# Reshaping a minibinder against Neptunomonas cytosine deaminase

The binder covers a mixed surface on cytosine deaminase from Neptunomonas: a hydrophobic loop, a stretch of accessible backbone and a cluster of mostly basic side chains. All structures and binding effects described here are computed, and none has been measured.

Target sequence: MEFDELIKLVKEYQINPQFRDEEAGFRCCELALAALQSGNYGVGAVLLDADGQVLVEEKNVVFSTQFCSSAHAEMRVLDQYEAYFIKEHPPALLKLVVSLEPCPMCLSRILLSGIGVVKYLVEDAAGGMVSHMSRMPPAWQNLASLQSFYHAHVSSELRQLAKKLSQHNLVYLRAALLQQRGSDA

Starting binder, 66 residues: SKNILSLEEQFKILDKNLDPEYAEAYKKILKYLLENEGPEASMKFFILVFKYHDKKVYKYLIKIYQ

From the binder's second helix, Glu21 forms salt bridges with target Arg20, Lys95 and Lys119, Tyr22 rests on target Val117, and Lys28 hydrogen-bonds to target Gln147 and Ser148. The third helix covers the target loop bearing Pro90, Ala92 and Leu93. Mutations are always in the binder, and each candidate is built on and compared with the best design so far, the parent.

## Candidate 1

Once lysine in place of Asp19 and isoleucine in place of Lys28 are introduced, the predicted interaction weakens sharply. No reliable binding arrangement emerges. Isoleucine cannot make the old hydrogen bonds to target Ser148 and the Gln147 backbone, and the new lysine may repel target Arg20.

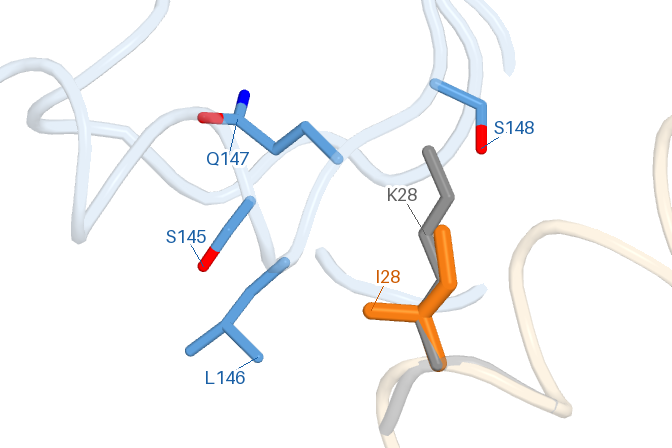
Isoleucine (orange) in place of Lys28 (gray), laid onto the parent's pose, with target residues Ser145 to Ser148 in blue. These views use one predicted model apiece and draw its polar contacts as dashes; a bond that most other predictions lack is treated as absent in the text.

## Candidate 2

The binder with lysine in place of Leu33 and histidine in place of Tyr52 is predicted to outbind the parent. Histidine still lies against target Pro90 and Leu93 but gives up tyrosine's hydrogen bond to the target's Glu88 backbone. Position 33 makes no lasting contact either way, so the contacts do not explain the gain. Both mutations carry forward.

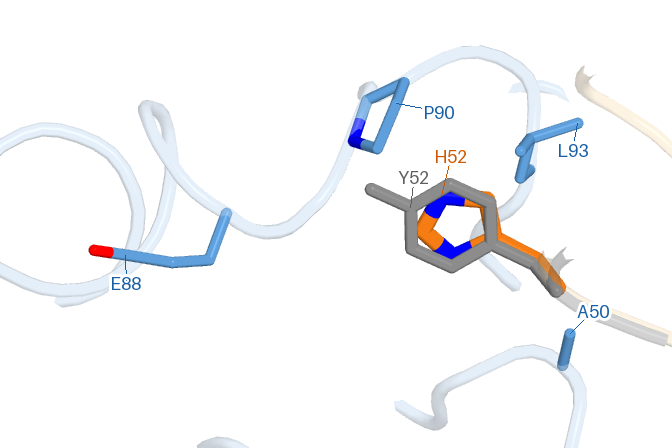
Histidine in place of Tyr52, with target Glu88, Pro90 and Leu93.

## Candidate 3

With alanine in place of Tyr22 and isoleucine in place of Tyr32, modelled binding deteriorates severely. The parent's rings cover target Val117 and Leu146, respectively, and the variant cannot be placed with confidence. Lost hydrophobic packing at either site is a plausible cause.

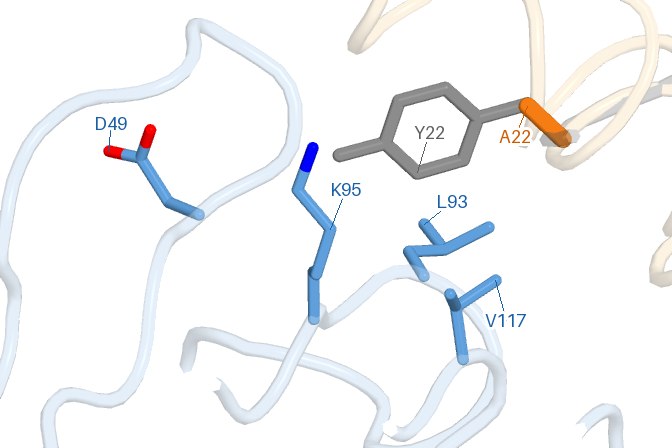
Alanine in place of Tyr22, with target Lys95 and Val117.

## Candidate 4

For the variant with alanine in place of Lys2, aspartate in place of Glu21 and valine in place of Ala25, predicted affinity rises. Where Ala25 only grazes the target, valine settles against its Gly116, Gln147 and Ser148, perhaps filling spare room. The shorter acid keeps the salt bridge to target Lys119 but loses target Lys95, which binder Tyr22 now contacts. Position 2 stays outside the interface. Their contributions cannot be separated, and all three mutations are kept.

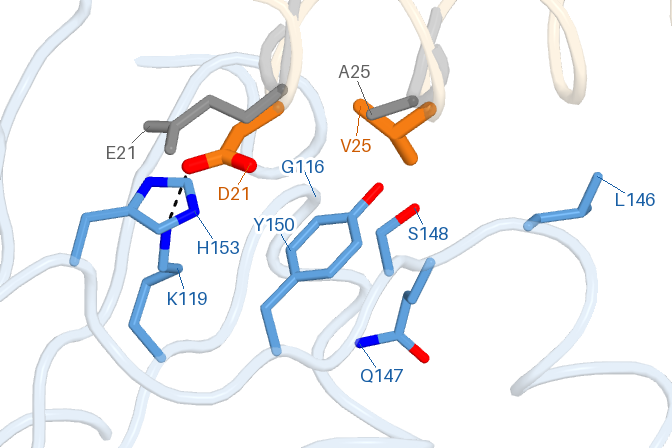
Aspartate in place of Glu21 and valine in place of Ala25, with target Gly116, Lys119, Ser148 and Tyr150.

## Candidate 5

Introducing threonine in place of Asp19, histidine in place of Leu48 and phenylalanine in place of Val49 greatly weakens the computed interaction. The complex becomes poorly defined. Threonine cannot keep the salt bridge that binder Asp19 now makes with target Arg20, and histidine may suit target Pro90 and Leu93 less well than leucine does.

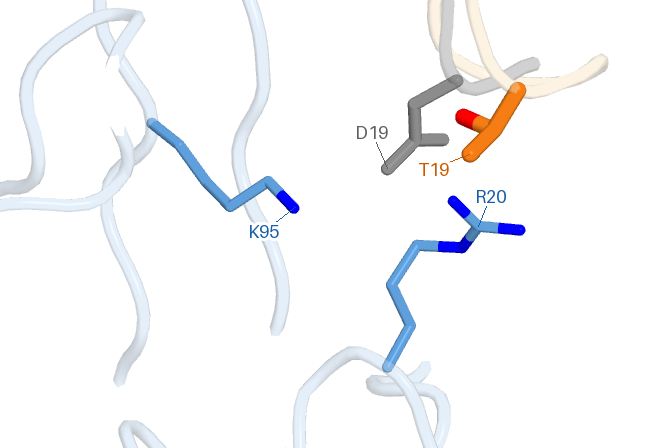
Threonine in place of Asp19, overlaid on the parent's pose, with target Arg20 and Lys95.

## Candidate 6

With glutamine in place of Pro20 and tyrosine in place of Val25, the binder is predicted to fall far short of the parent. Glutamine merely brushes target Arg20. Tyrosine adds contact with target Ala92 and Val117, but binder Asp21 loses its packing against target Tyr150, and binder Lys28 its hydrogen bond to target Ser148. The large ring may be unseating the helix.

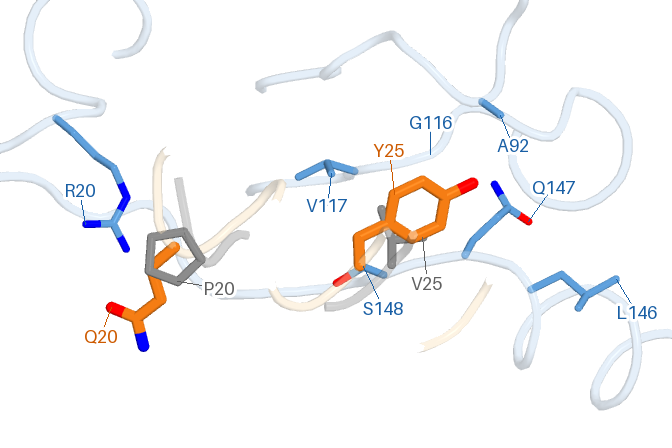
Tyrosine in place of Val25 and glutamine in place of Pro20, with target Arg20, Ala92 and Val117.

## Candidate 7

Next come glutamine in place of Asp21 and tyrosine in place of His53; predicted binding deteriorates badly. The binder finds no convincing position. A neutral amide cannot form the salt bridge to target Lys119, though the larger ring beside target Ala50 could also contribute.

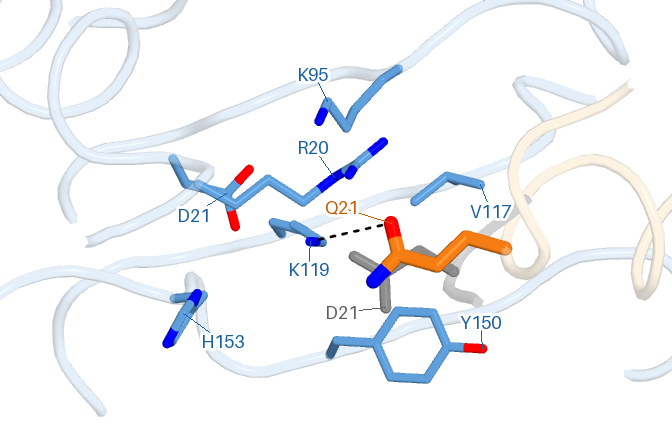
Glutamine in place of binder Asp21, with target Lys95, Lys119 and Tyr150.

## Candidate 8

For glycine in place of Asp19 together with serine in place of His53, computed affinity falls steeply. Glycine loses the salt bridge to target Arg20, and serine scarcely reaches target Ala50, where histidine rests in the parent. Binder Val25 and Lys28 also lose interactions with target Ser148. New bonds from binder Asp21 to target Lys95 and Tyr150 apparently do not compensate.

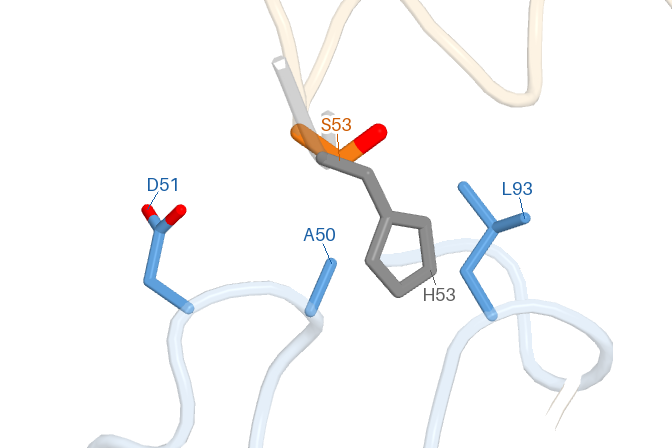
Serine in place of His53, with target Ala50, Asp51 and Leu93.

## Candidate 9

Once the binder has tyrosine in place of Asp21, methionine in place of Leu48 and tryptophan in place of His52, the modelled interaction weakens drastically. There is no dependable structure to inspect. Target Lys119 loses its acidic partner, and the other mutations may crowd the target loop around Leu93.

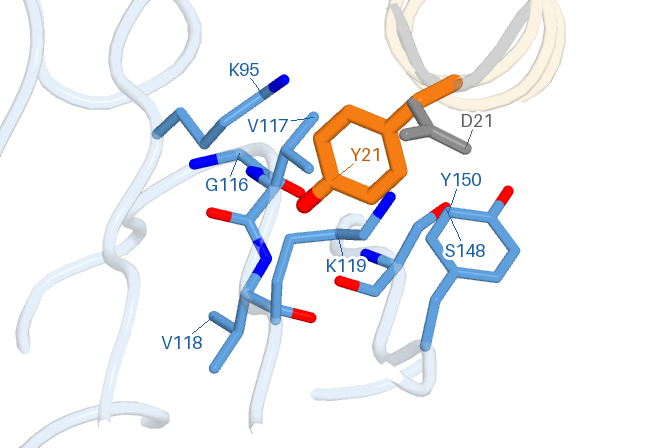
Tyrosine in place of binder Asp21, superposed on the parent's pose, with target Val117, Lys119 and Tyr150.

## Candidate 10

The binder with glutamate in place of Asp21, glutamate in place of Tyr22 and leucine in place of Val25 is expected to underperform the parent. Its Glu21 retains the salt bridge to target Lys119. Its Glu22 pairs with target Arg20 but abandons the ring's packing against target Lys95 and Val117, while leucine no longer rests on target Ser148. The lost packing seems to outweigh the new charge pair.

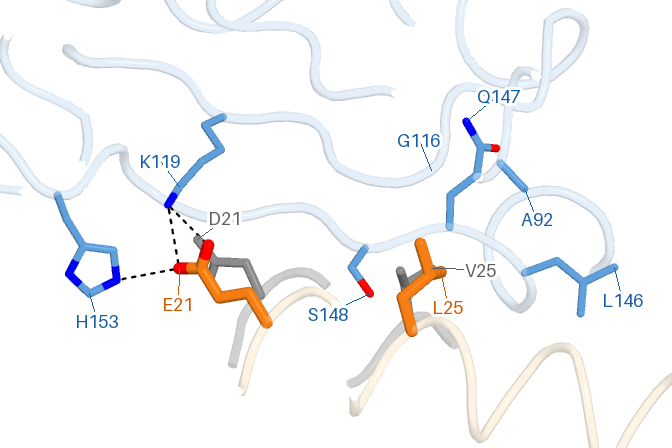
Glutamate in place of binder Asp21 and leucine in place of Val25, with target Gly116, Lys119 and Gln147.

## Candidate 11

With serine in place of Asp19, glutamate in place of Tyr22 and tyrosine in place of Val25, predicted binding becomes far poorer. The docking is uncertain, but the mutations remove the existing partner of target Arg20, take the ring off target Val117 and add bulk near target Gly116. Any of these could matter.

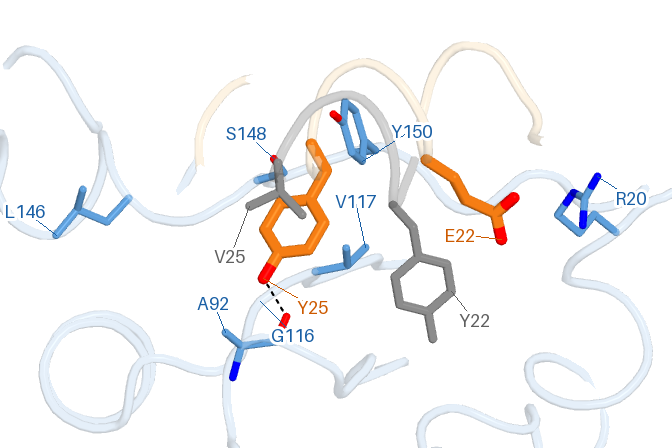
Tyrosine in place of Val25 and glutamate in place of Tyr22, with target Arg20, Gly116 and Val117.

## Candidate 12

For asparagine in place of Val25 with isoleucine in place of Val57, predicted affinity stays about level. Asparagine hydrogen-bonds to the target backbone at Gly116, Leu146 and Ser148, and to that serine's side chain, while position 57 has no steady contact. Burying an amide costs it its bonds to water, which may cancel the benefit. The parent is retained.

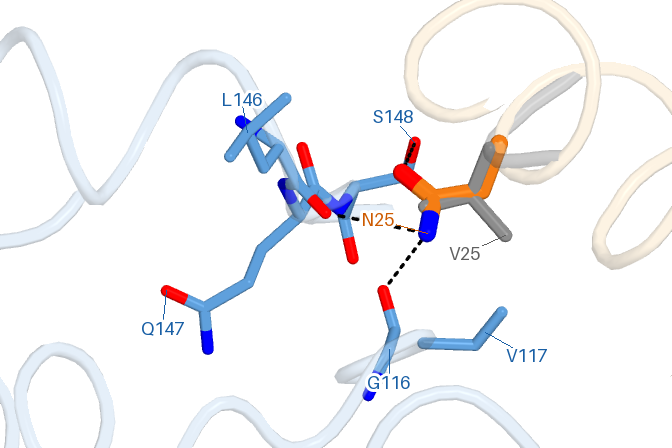
Asparagine in place of Val25, with target Gly116, Leu146 and Ser148.

## Candidate 13

Putting serine in place of Pro20 and isoleucine in place of Asp21 makes the computed interaction much weaker. No trustworthy complex results. Since the proline has no regular contact with the target, the missing charge opposite target Lys119 is the likelier cause, although proline may also help start the helix.

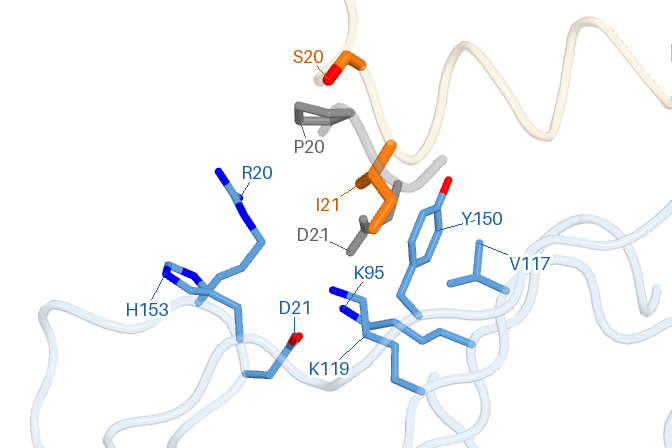
Isoleucine in place of binder Asp21 and serine in place of Pro20, with target Arg20, Lys119 and Tyr150.

## Candidate 14

The binder with proline in place of Asp19 and arginine in place of Tyr22 trails the parent by a wide margin in predicted binding. Proline forfeits the salt bridge to target Arg20. Arginine hydrogen-bonds to the target backbone at Asp49 and Leu93 but does not reproduce tyrosine's packing against target Lys95 and Val117. The new bonds appear to be a poor exchange.

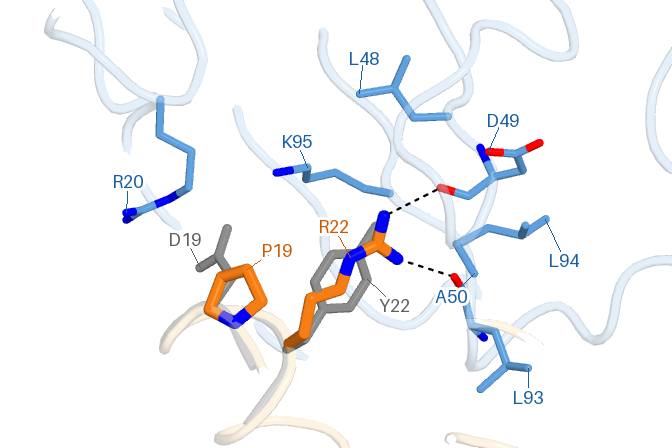
Arginine in place of Tyr22 and proline in place of Asp19, with target Arg20, Asp49 and Leu93.

## Candidate 15

This candidate has valine in place of Lys28 and lysine in place of Leu48; modelled binding deteriorates sharply. Valine loses the hydrogen bonds to target Gln147 and Ser148. The new lysine still meets target Pro90, but neither it nor binder Phe45 now covers target Leu93. The grip of both helices probably suffers.

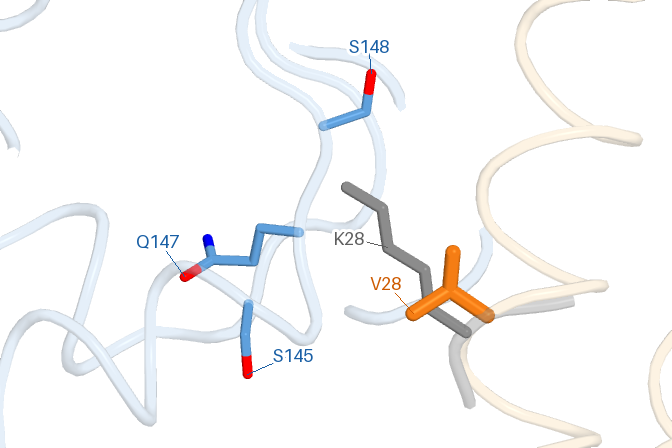
Valine in place of Lys28, with target Ser145, Gln147 and Ser148.

## Candidate 16

With asparagine in place of Asp21 and tyrosine in place of Phe45, expected affinity falls a long way. Both mutations nearly preserve shape, yet the binding mode is unresolved. Asparagine removes the charge facing target Lys119, and tyrosine may push a hydroxyl against the target's nonpolar Ala92 and Leu93.

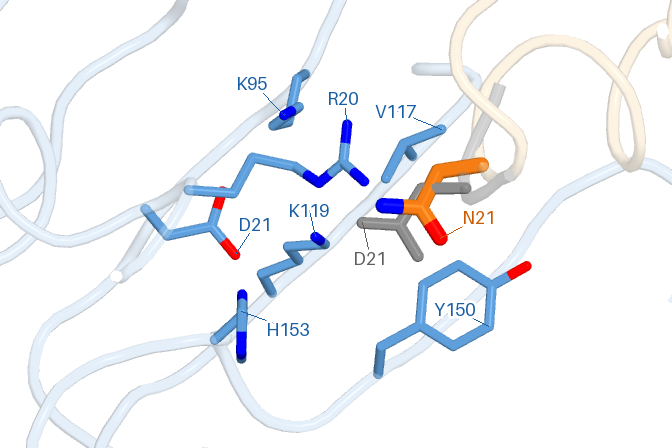
Asparagine in place of binder Asp21, with target Lys95, Lys119 and Tyr150.

## Candidate 17

Once isoleucine in place of Val25 and asparagine in place of Phe45 are introduced, the predicted interaction weakens greatly. The binder's placement is again doubtful. A small amide is probably a poor substitute for the ring over target Ala92 and Leu93, and isoleucine may be cramped beside target Gly116.

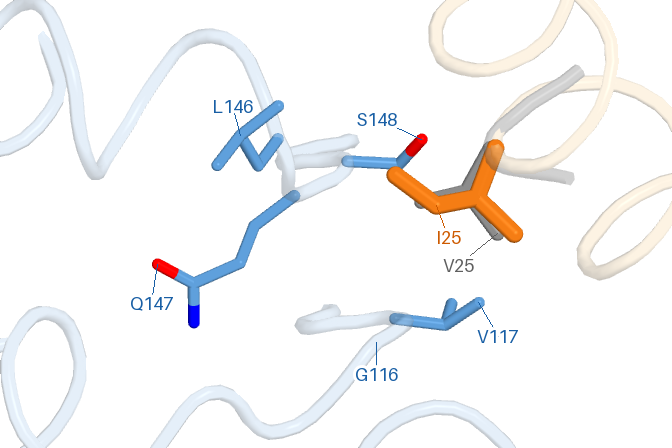
Isoleucine in place of Val25, with target Gly116, Gln147 and Ser148.

## Candidate 18

The binder with glutamate in place of Asp21 and phenylalanine in place of His53 is predicted to bind more tightly than the parent. The longer acid reaches target Arg20 and Lys95 as well as Lys119, though it remains near the target's own Asp21. Phenylalanine keeps the contact with target Ala50 and adds target Leu93. Binder Glu24 gains a hydrogen bond to target Tyr150, and binder Tyr26 another to the target's Ala92 backbone. Charge pairing and hydrophobic coverage may both help, and both mutations are kept.

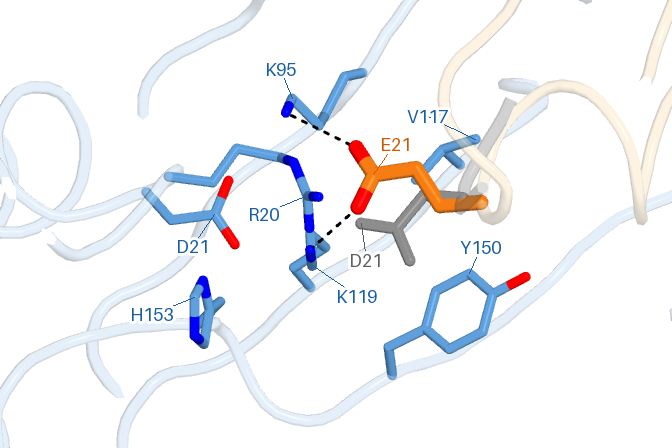
Glutamate in place of binder Asp21, with target Arg20, Lys95, Lys119 and Tyr150.

## The final design and what the target wants

Candidate 18 is the best overall, with predicted binding far better than the start. It carries Ala2, Val25, Lys33, His52 and Phe53, with position 21 back at its original glutamate.

Final sequence: SANILSLEEQFKILDKNLDPEYAEVYKKILKYKLENEGPEASMKFFILVFKHFDKKVYKYLIKIYQ

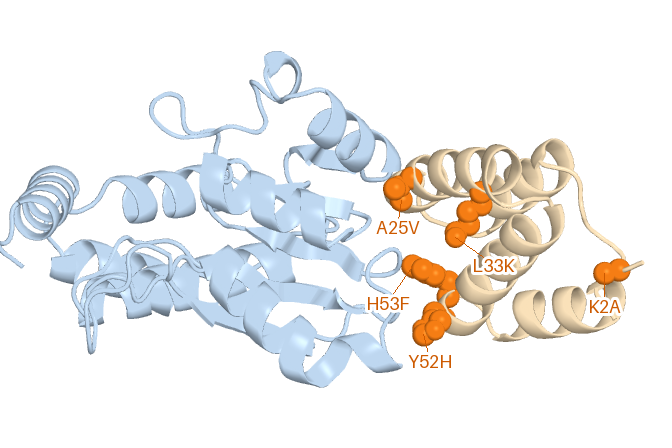
The final complex, with the target pale blue, the binder pale orange and side chains that differ from the start as orange spheres.

Because mutations always arrive in groups, preferences at single positions are inferences. The predictions favor acids at binder positions 19 and 21, facing the target's Arg20, Lys95 and Lys119. Aspartate and glutamate both serve at 21, whereas every candidate lacking an acid at either position fares far worse.

Along the binder's second helix, they favor keeping Tyr22 on target Val117, Tyr32 on target Leu146, and Lys28 as a hydrogen-bond donor to target Gln147 and Ser148. Binder position 25 suits a compact side chain, valine or asparagine; leucine, isoleucine and tyrosine appear there only in candidates predicted to bind more weakly.

Over the target's Ala50, Pro90, Ala92 and Leu93, the predictions favor a largely hydrophobic cover from binder Tyr26, Phe45, Leu48, His52 and Phe53. They argue against polar replacements at binder positions 45 and 48, and against trading aromatic packing for extra polar contacts.